The target was a bacterial YdhG-like domain-containing protein.

Target sequence: MTSRKAKPKTIDEYLAGVKADYREALEKLRQTIRAVVPNAEECISYGIPAFRLNGRLLVGFGAWADHCSFYPMSSTTLRKFQRDMKNFQTSKGTLRFSPDKPLPARFVKKLVQARIAENRG

Starting minibinder sequence: SNANKSPRMRRIERIFERLFEEYMREEGENGFRTSVHDILPTLLYEMDELGVEVREEDVDELREFLRELVREYKAKHQ

Structure prediction before any mutation:
């Protein structure tokens, strides 16, 4: 069955398999998100760390070979903050960062708060 | 063609491929640097926004399909 390492079931398990500097950066991002929405449920969704609020996906993040990513999970939210984002590496639906240039916590807070407002209902 | 796939999976892959094409168009020059790991979560989220049901068990097949799409893109834009 397990021809390779078992797929992580928790964010802790996911981060244990990540390079140390990437793990440290993502742990800080995780704590920033938790501070904004302490009642969100942590999960692994589609193979990546994510947060659910009231059963709906809110935001996620991941580590890759040459960068980290933050997923606001909303193109509407990303369009709202286009001016704030011009100093960041972005692709459609994703904010990319590296451990030596993390996303500012205040910006992460704004994005998470916008996503909470979008998901209210 | 993928005639041996279910009608459901063929529909999912058609939508997924359209979203991939839009993603790469918006990436422009960065398309050659984009990895399956960045693209896949974004496209799966977009499919969810469209109301297209993608199951966790479909993800491995879509990942393999995406690898083919990326390979074809790079060959076409070499």
């Amino acid at each position: 069955m397990t021809s390779r390492k078992a797929k992580p079931k928790t964010i802790d398990e996911y981060l244990a398999g990540v390079k140390a500097d990437y793990r440290e950066a993502l742990e800080k991002l995780r704590q920033t998100i938790r501070a904004v929405v302490p009642n969100a449920e942590e999960c692994i969704s589609y193979g990546i760390p994510a947060f659910r609020l009231n059963g709906r996906l809110l935001v996620g993040f991941g580590a890759w070979a040459d960068h980290c990513s933050f997923y606001p999970m909303s193109s509407t939210t990303l369009r709202k903050f286009q001016r704030d984002m011009k100093n960041f590496q972005t692709s459609k639906g994703t904010l990319r960062f590296s451990p030596d240039k993390p996303l500012p916590a205040r910006f992460v807070k704004k994005l998470v708060q916008a996503r909470i407002a979008e998901n209210r209902g | 063609s993928n005639a041996n796939k279910s009608p459901r999976m063929r529909r999912i892959e058609r939508i997924f491929e359209r979203l991939f094409e839009e993603y790469m168009r918006e990436e422009g020059e960065n398309g050659f640097r984009t990895s399956v790991h960045d693209i896949l979560p974004t496209l799966l989220y977009e499919m969810d926004e469209l109301g297209v049901e993608v199951r966790e068990e479909d993800v491995d097949e879509l990942r393999e399909f995406l690898r083919e799409l990326v390979r074809e893109y790079k060959a076409k834009h070499q």

All structures were computed, and each verdict on binding was a prediction from a modelled interface, not a measurement.

We began with L44F, which was predicted to be neutral. On helix 3 of the binder, leucine and phenylalanine both rested against the target's Tyr46. The binder shifted, trading some polar contacts for others, and the starting design remained the current lead.

Next came Y23D+H37N, and the predicted effect was positive. On binder helix 1, Tyr23 had hydrogen-bonded to target Ser91 and leaned on Lys92; aspartate gave up that bond but formed a salt bridge with the lysine. On helix 3, Asn37 lay against target Trp64, as histidine had. The pose moved too, and neither substitution could be credited alone. This variant became the current lead.

Wait for the contacts, though, before leaving either variant.

I need to restart so that each figure follows its own variant.

The target was a bacterial YdhG-like domain-containing protein, with the sequences given above.

L44F was predicted to be neutral, as described, and was not kept.

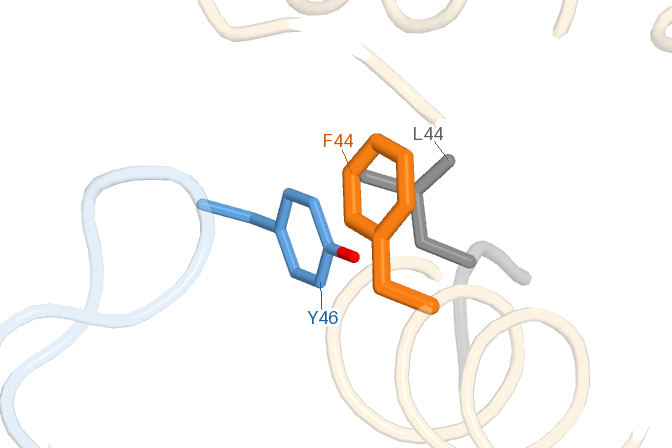
L44F is shown beside target Tyr46, with the old side chain gray, the new one orange and the target blue. These views use one predicted model apiece and draw its polar contacts as dashes; a bond that most other predictions lack is treated as absent in the text.

Y23D+H37N, with its positive predicted effect, was carried forward.

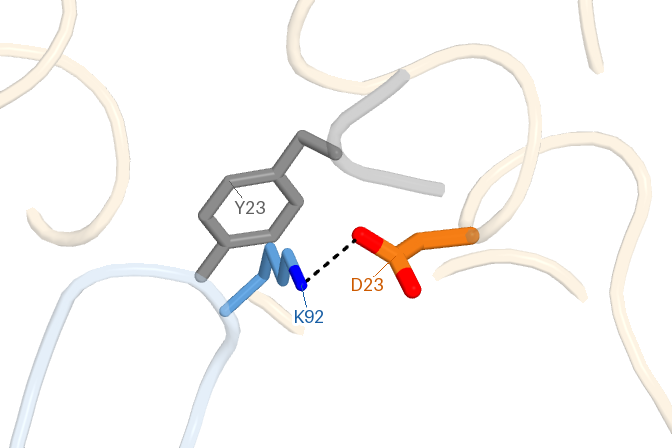
Y23D is shown with target Lys92, the old binder laid onto the new pose.

E46Q was predicted to be strongly deleterious. Glu46, on binder helix 3, had hydrogen-bonded to the backbone of target Ser75. With glutamine, the binder could not be placed reliably. Since the two side chains are similar in size, the negative charge probably mattered.

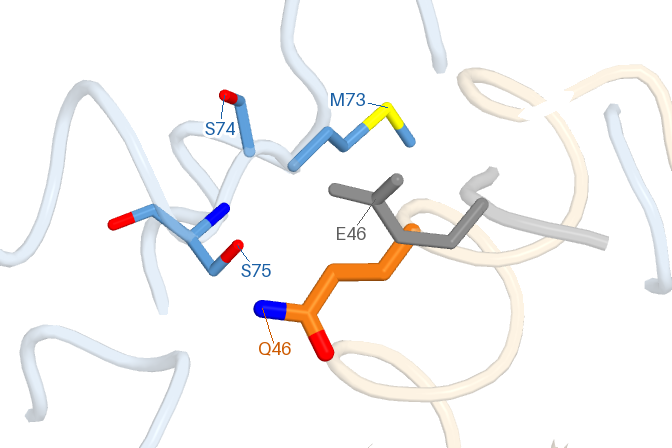
E46Q is overlaid on the earlier pose, near target Met73, Ser74 and Ser75.

For F20W+I39L, the predicted effect was negative. The binder's Phe20, on helix 1, had rested against target Lys92, while its Ile39, on helix 3, only grazed that lysine. No dependable pose emerged. A larger ring or different branching may have disturbed the local packing, but the two could not be separated.

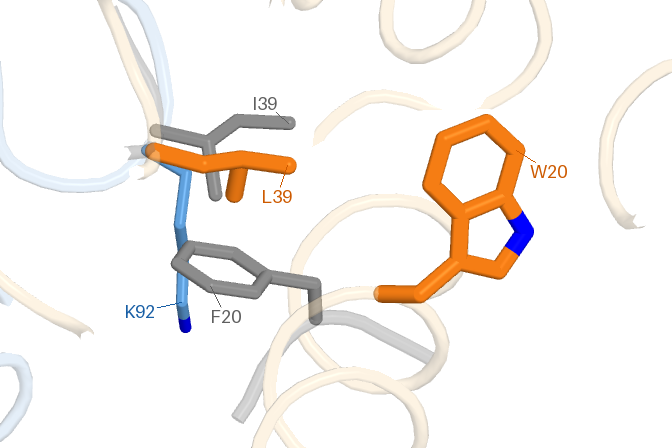
F20W+I39L is shown with target Lys92.

S35P+P41Q was predicted to be beneficial and became the current lead. In a binder loop, Ser35 had hardly reached target Arg96, whereas proline settled against both His67 and Arg96. On helix 3, Gln41 kept the old proline's contacts with target Ile48 and Tyr71 and added a hydrogen bond to the Tyr46 backbone. Proline can stiffen a loop but strain a helix, so either substitution might have helped. As the pose shifted, binder Asp38 exchanged its hydrogen bond to target Ser91 for bonds to Trp64, His67 and Ser69, and binder Asp23 lost its salt bridge to Lys92.

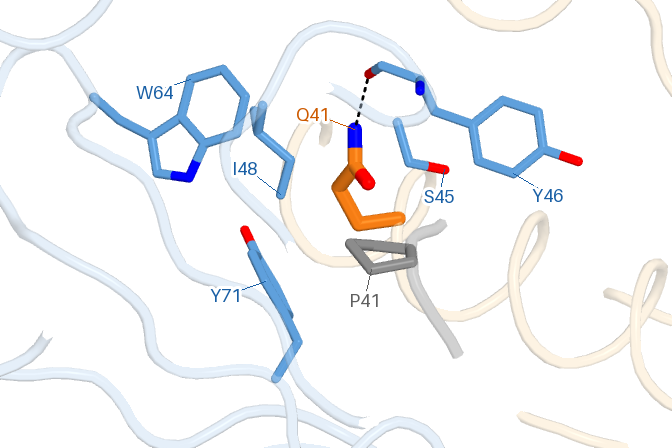
P41Q is shown among target Ser45, Tyr46, Ile48, Trp64 and Tyr71.

P35L+D38L had a strongly negative predicted effect. Asp38, on binder helix 3, had hydrogen-bonded to target Trp64, His67, Ser69 and Tyr71 and paired with the charge of Arg96. A leucine side chain can do neither, which plausibly explained why no reliable pose remained. However, the loop proline that had lain against His67 and Arg96 was removed at the same time.

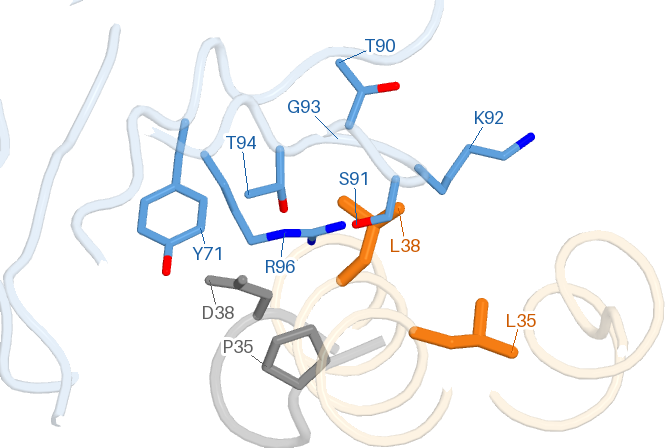
P35L+D38L is overlaid on the earlier pose, near target Tyr71, Ser91, Thr94 and Arg96.

The variant E49D+E56F was predicted to be deleterious. Binder Glu49, on helix 3, had only brushed target Arg56, and the shorter aspartate made no lasting contact. On helix 4, Glu56 had lain against target Tyr46 and hydrogen-bonded to its backbone. Phenylalanine touched Lys7, Tyr46 and Gly47 but lost that bond, suggesting that broader packing was a poor exchange for it.

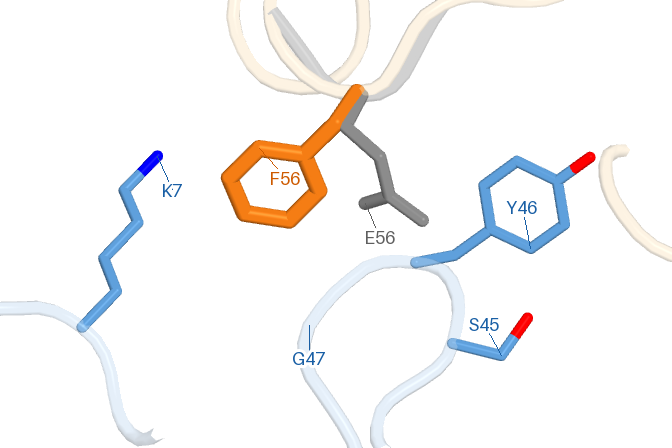
E56F is shown with target Lys7, Ser45, Tyr46 and Gly47.

With L19A+E56L, the predicted effect was strongly negative. Binder Leu56 still met target Tyr46, again without the backbone hydrogen bond. On helix 1, Leu19 had skimmed target Lys92, and alanine had no stable contact. Elsewhere, binder Asp48 came against Tyr46, and Asp38 lost its salt bridge to target Arg96. The missing hydrogen bond may have contributed, as may looser packing within the binder around the small alanine.

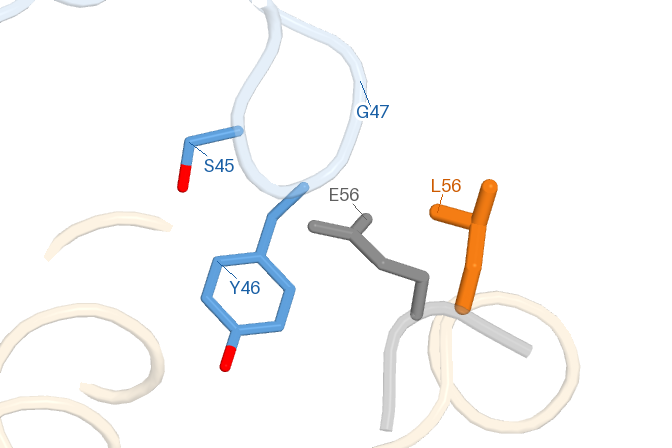
E56L is shown with target Ser45, Tyr46 and Gly47.

P35T was predicted to be deleterious. Where the binder's loop proline had sat against target His67 and Arg96, threonine scarcely reached them. This single substitution showed that Pro35 counted in its own right, probably through the fit of its ring or its restraint on the loop.

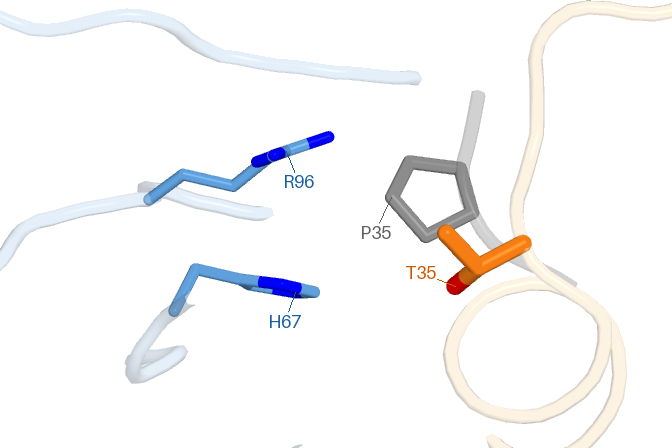
P35T is shown with target His67 and Arg96.

Then came D23Y, predicted to be strongly beneficial. By now, binder Asp23 made only glancing contact with target Ser91 and Lys92. The restored tyrosine hydrogen-bonded to Ser91 and lay along Lys92. Its helix 1 neighbours engaged as well: Glu26 formed a salt bridge with Lys92, and Glu27 met Ser91 and bonded to the Lys92 backbone. An aromatic ring against the lysine's long hydrocarbon stem apparently helped seat this helix, so the earlier gain from Y23D+H37N may have come despite the aspartate. This variant became the current lead, retaining Pro35, Asn37 and Gln41.

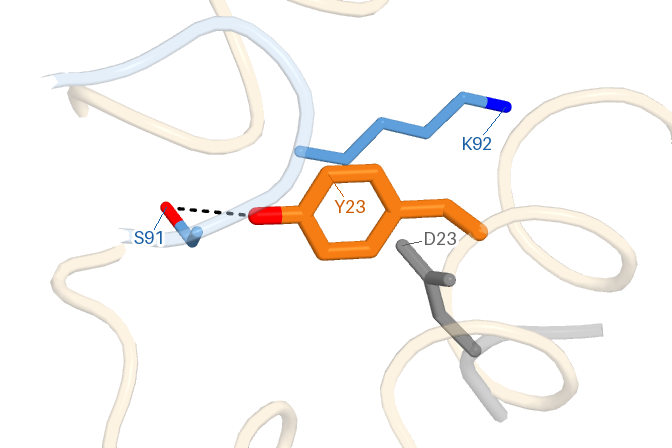
D23Y is shown with target Ser91 and Lys92, the old binder laid onto the new pose.

N37P made no appreciable predicted difference. Near the start of binder helix 3, proline rested on target Trp64 just as asparagine had. The first turn of a helix often accepts proline, which may explain the tolerance. The current lead kept Asn37.

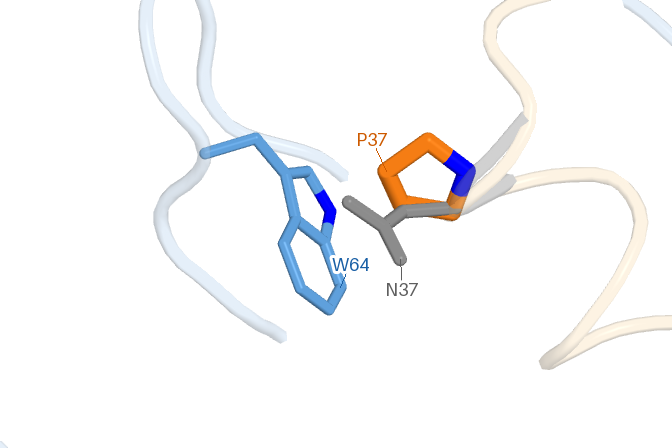
N37P is shown with target Trp64.

D38Y+Q41W was predicted to be highly deleterious. Binder Asp38 had bonded to target His67, Ser69, Tyr71 and Arg96, while Gln41 fitted against target Ile48, Trp64 and Tyr71. The variant had no trustworthy pose. Two bulky rings probably crowded this face of helix 3, besides removing its charge partner for Arg96.

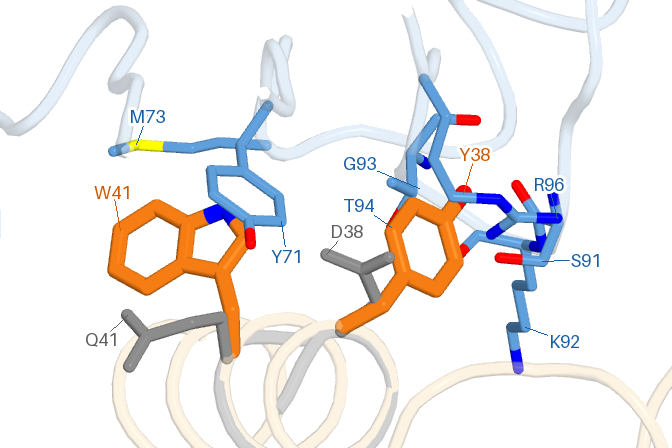
D38Y+Q41W is overlaid on the earlier pose, near target Tyr71, Met73, Thr94 and Arg96.

For Y23H+E46W, the predicted effect was large and negative. Both binder positions had engaged target Lys92, Tyr23 through packing and Glu46, in this lead, through a salt bridge. The complex could no longer be modelled with confidence. Losing the acid was a likely cause, given E46Q, although histidine might also have failed to reproduce tyrosine's bond to target Ser91.

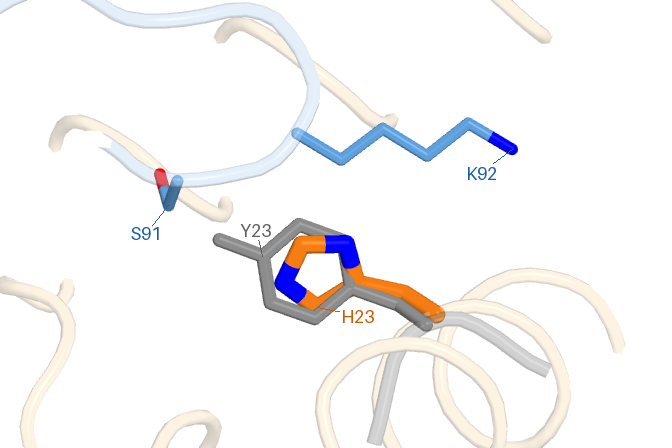
Y23H is shown with target Ser91 and Lys92.

Y23W was predicted to be neutral. Tryptophan lost tyrosine's hydrogen bond to target Ser91, but covered Ser91 and Lys92 and bonded to the lysine's backbone. Binder Asp38 also lost its salt bridge to target Arg96, with no evident net cost. Either large aromatic seemed to suit the site, and Tyr23 stayed.

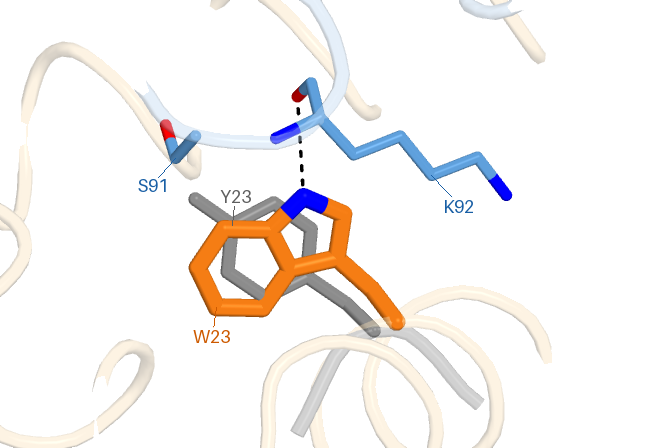
Y23W is shown with target Ser91 and Lys92.

The predicted effect of T34A was negligible. Thr34, in the binder's loop, had leaned on target Ser91, which alanine only grazed. That contact appeared dispensable, and the current lead was unchanged.

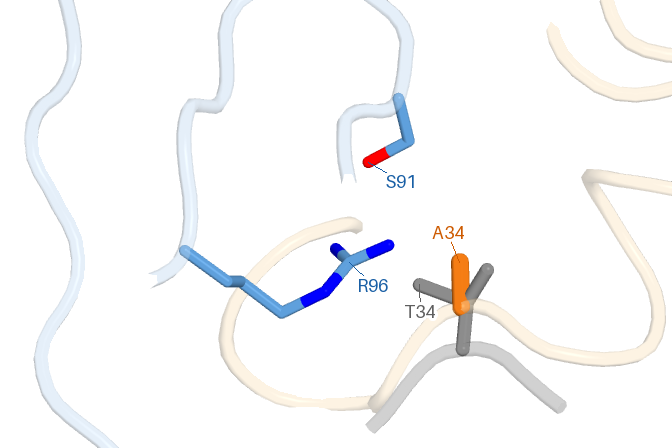
T34A is shown with target Ser91 and Arg96.

D60F was predicted to be neutral and was not kept. Asp60, on binder helix 4, had formed a salt bridge with target Lys7, while phenylalanine found no steady partner. Ion pairs with a flexible loop lysine often contribute little, as seemed true here.

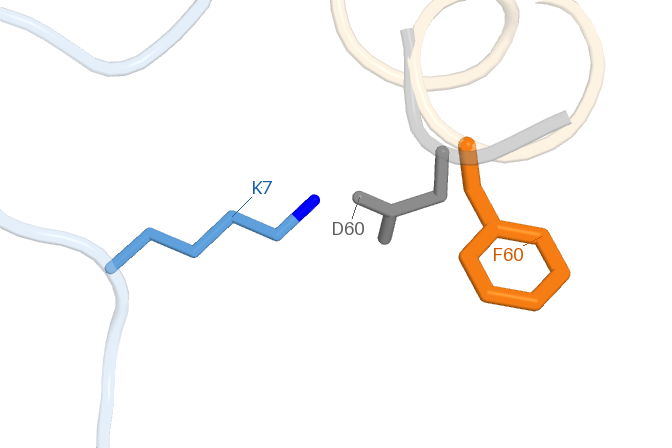
D60F is shown with target Lys7.

E46R+D60A had a strongly negative predicted effect. Binder Arg46 lost glutamate's salt bridge to target Lys92 and merely brushed Ser75, and binder Glu26 lost its own bridge to that lysine. Ala60 gave up the pairing with target Lys7. Because D60F had shed that pairing harmlessly, the positive charge placed near Lys92 was the likelier cause.

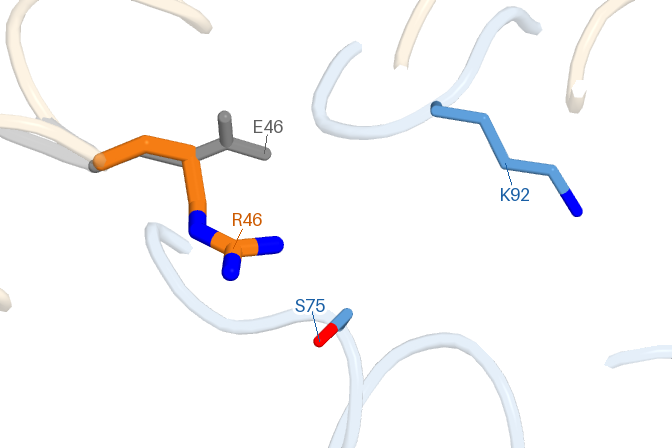
E46R is shown with target Ser75 and Lys92.

K76A was predicted to be neutral, leaving the current lead in place. At this position on binder helix 4, neither lysine nor alanine made lasting contact with the target.

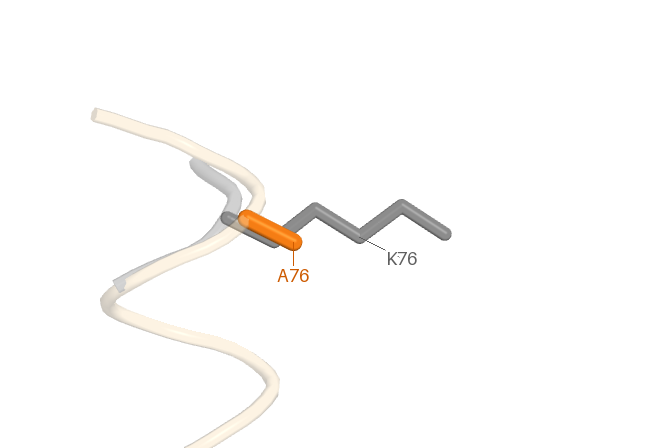
K76A is shown with no target residue close enough to draw.

N37S+D38W was predicted to be strongly deleterious. Binder Asn37 had rested on target Trp64, and Asp38 had held its polar network with target His67, Ser69, Tyr71 and Arg96. No convincing pose remained. Since position 37 had tolerated proline, suspicion fell mainly on replacing the small acid with tryptophan.

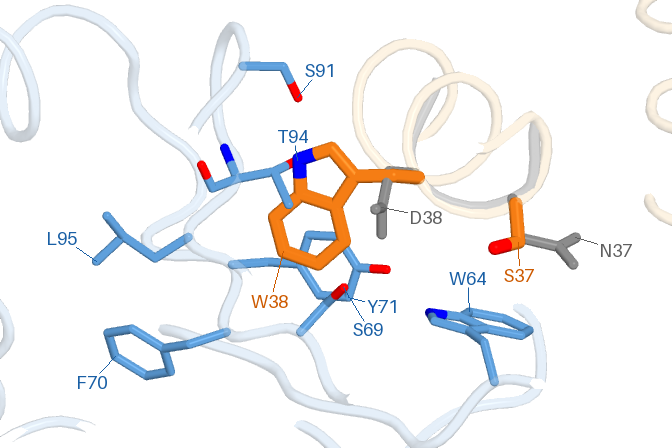
N37S+D38W is overlaid on the earlier pose, near target Trp64, Ser69, Tyr71 and Thr94.

The best design overall was the lead produced by D23Y, which differed from the start by S35P+H37N+P41Q. Its interface was modelled with confidence, and its predicted binding was far better than that of the starting design.

Final sequence: SNANKSPRMRRIERIFERLFEEYMREEGENGFRTPVNDILQTLLYEMDELGVEVREEDVDELREFLRELVREYKAKHQ

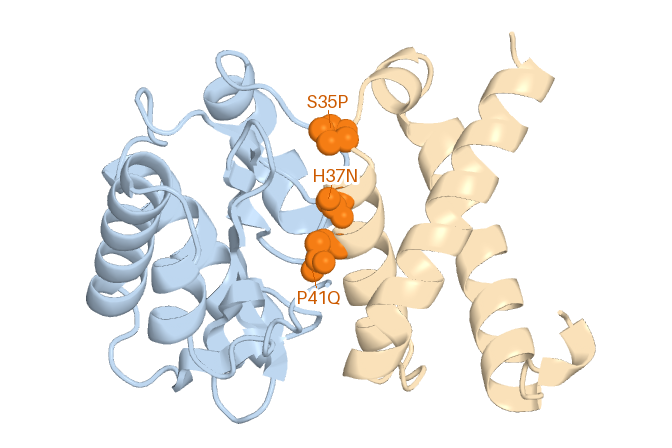
The whole final complex is shown with the target pale blue, the binder pale orange and the side chains that differ from the start as orange spheres.

So what did this target want from a binder? At the centre, the predictions favored a small acid, Asp38, facing target His67, Ser69, Tyr71 and Arg96. Every variant with a large hydrophobic residue there fared far worse, though each carried a second substitution. Around it, they favored Pro35 against target His67 and Arg96, accompanied by Gln41 against Ile48, Trp64 and Tyr71.

At the target's Ser91 and Lys92, the predictions favored a large aromatic at binder position 23, tyrosine or tryptophan, with Glu26, Glu27 and Glu46 around the lysine. At target Tyr46, they accepted leucine or phenylalanine at binder position 44 and appeared to prefer a hydrogen-bonding glutamate at 56. Binder positions 34, 37, 60 and 76 each tolerated the single substitution tried. The changes to avoid, by these predictions, were removing the negative charge at 38 or 46, replacing Pro35, and trading the backbone hydrogen bond of Glu56 for hydrophobic bulk.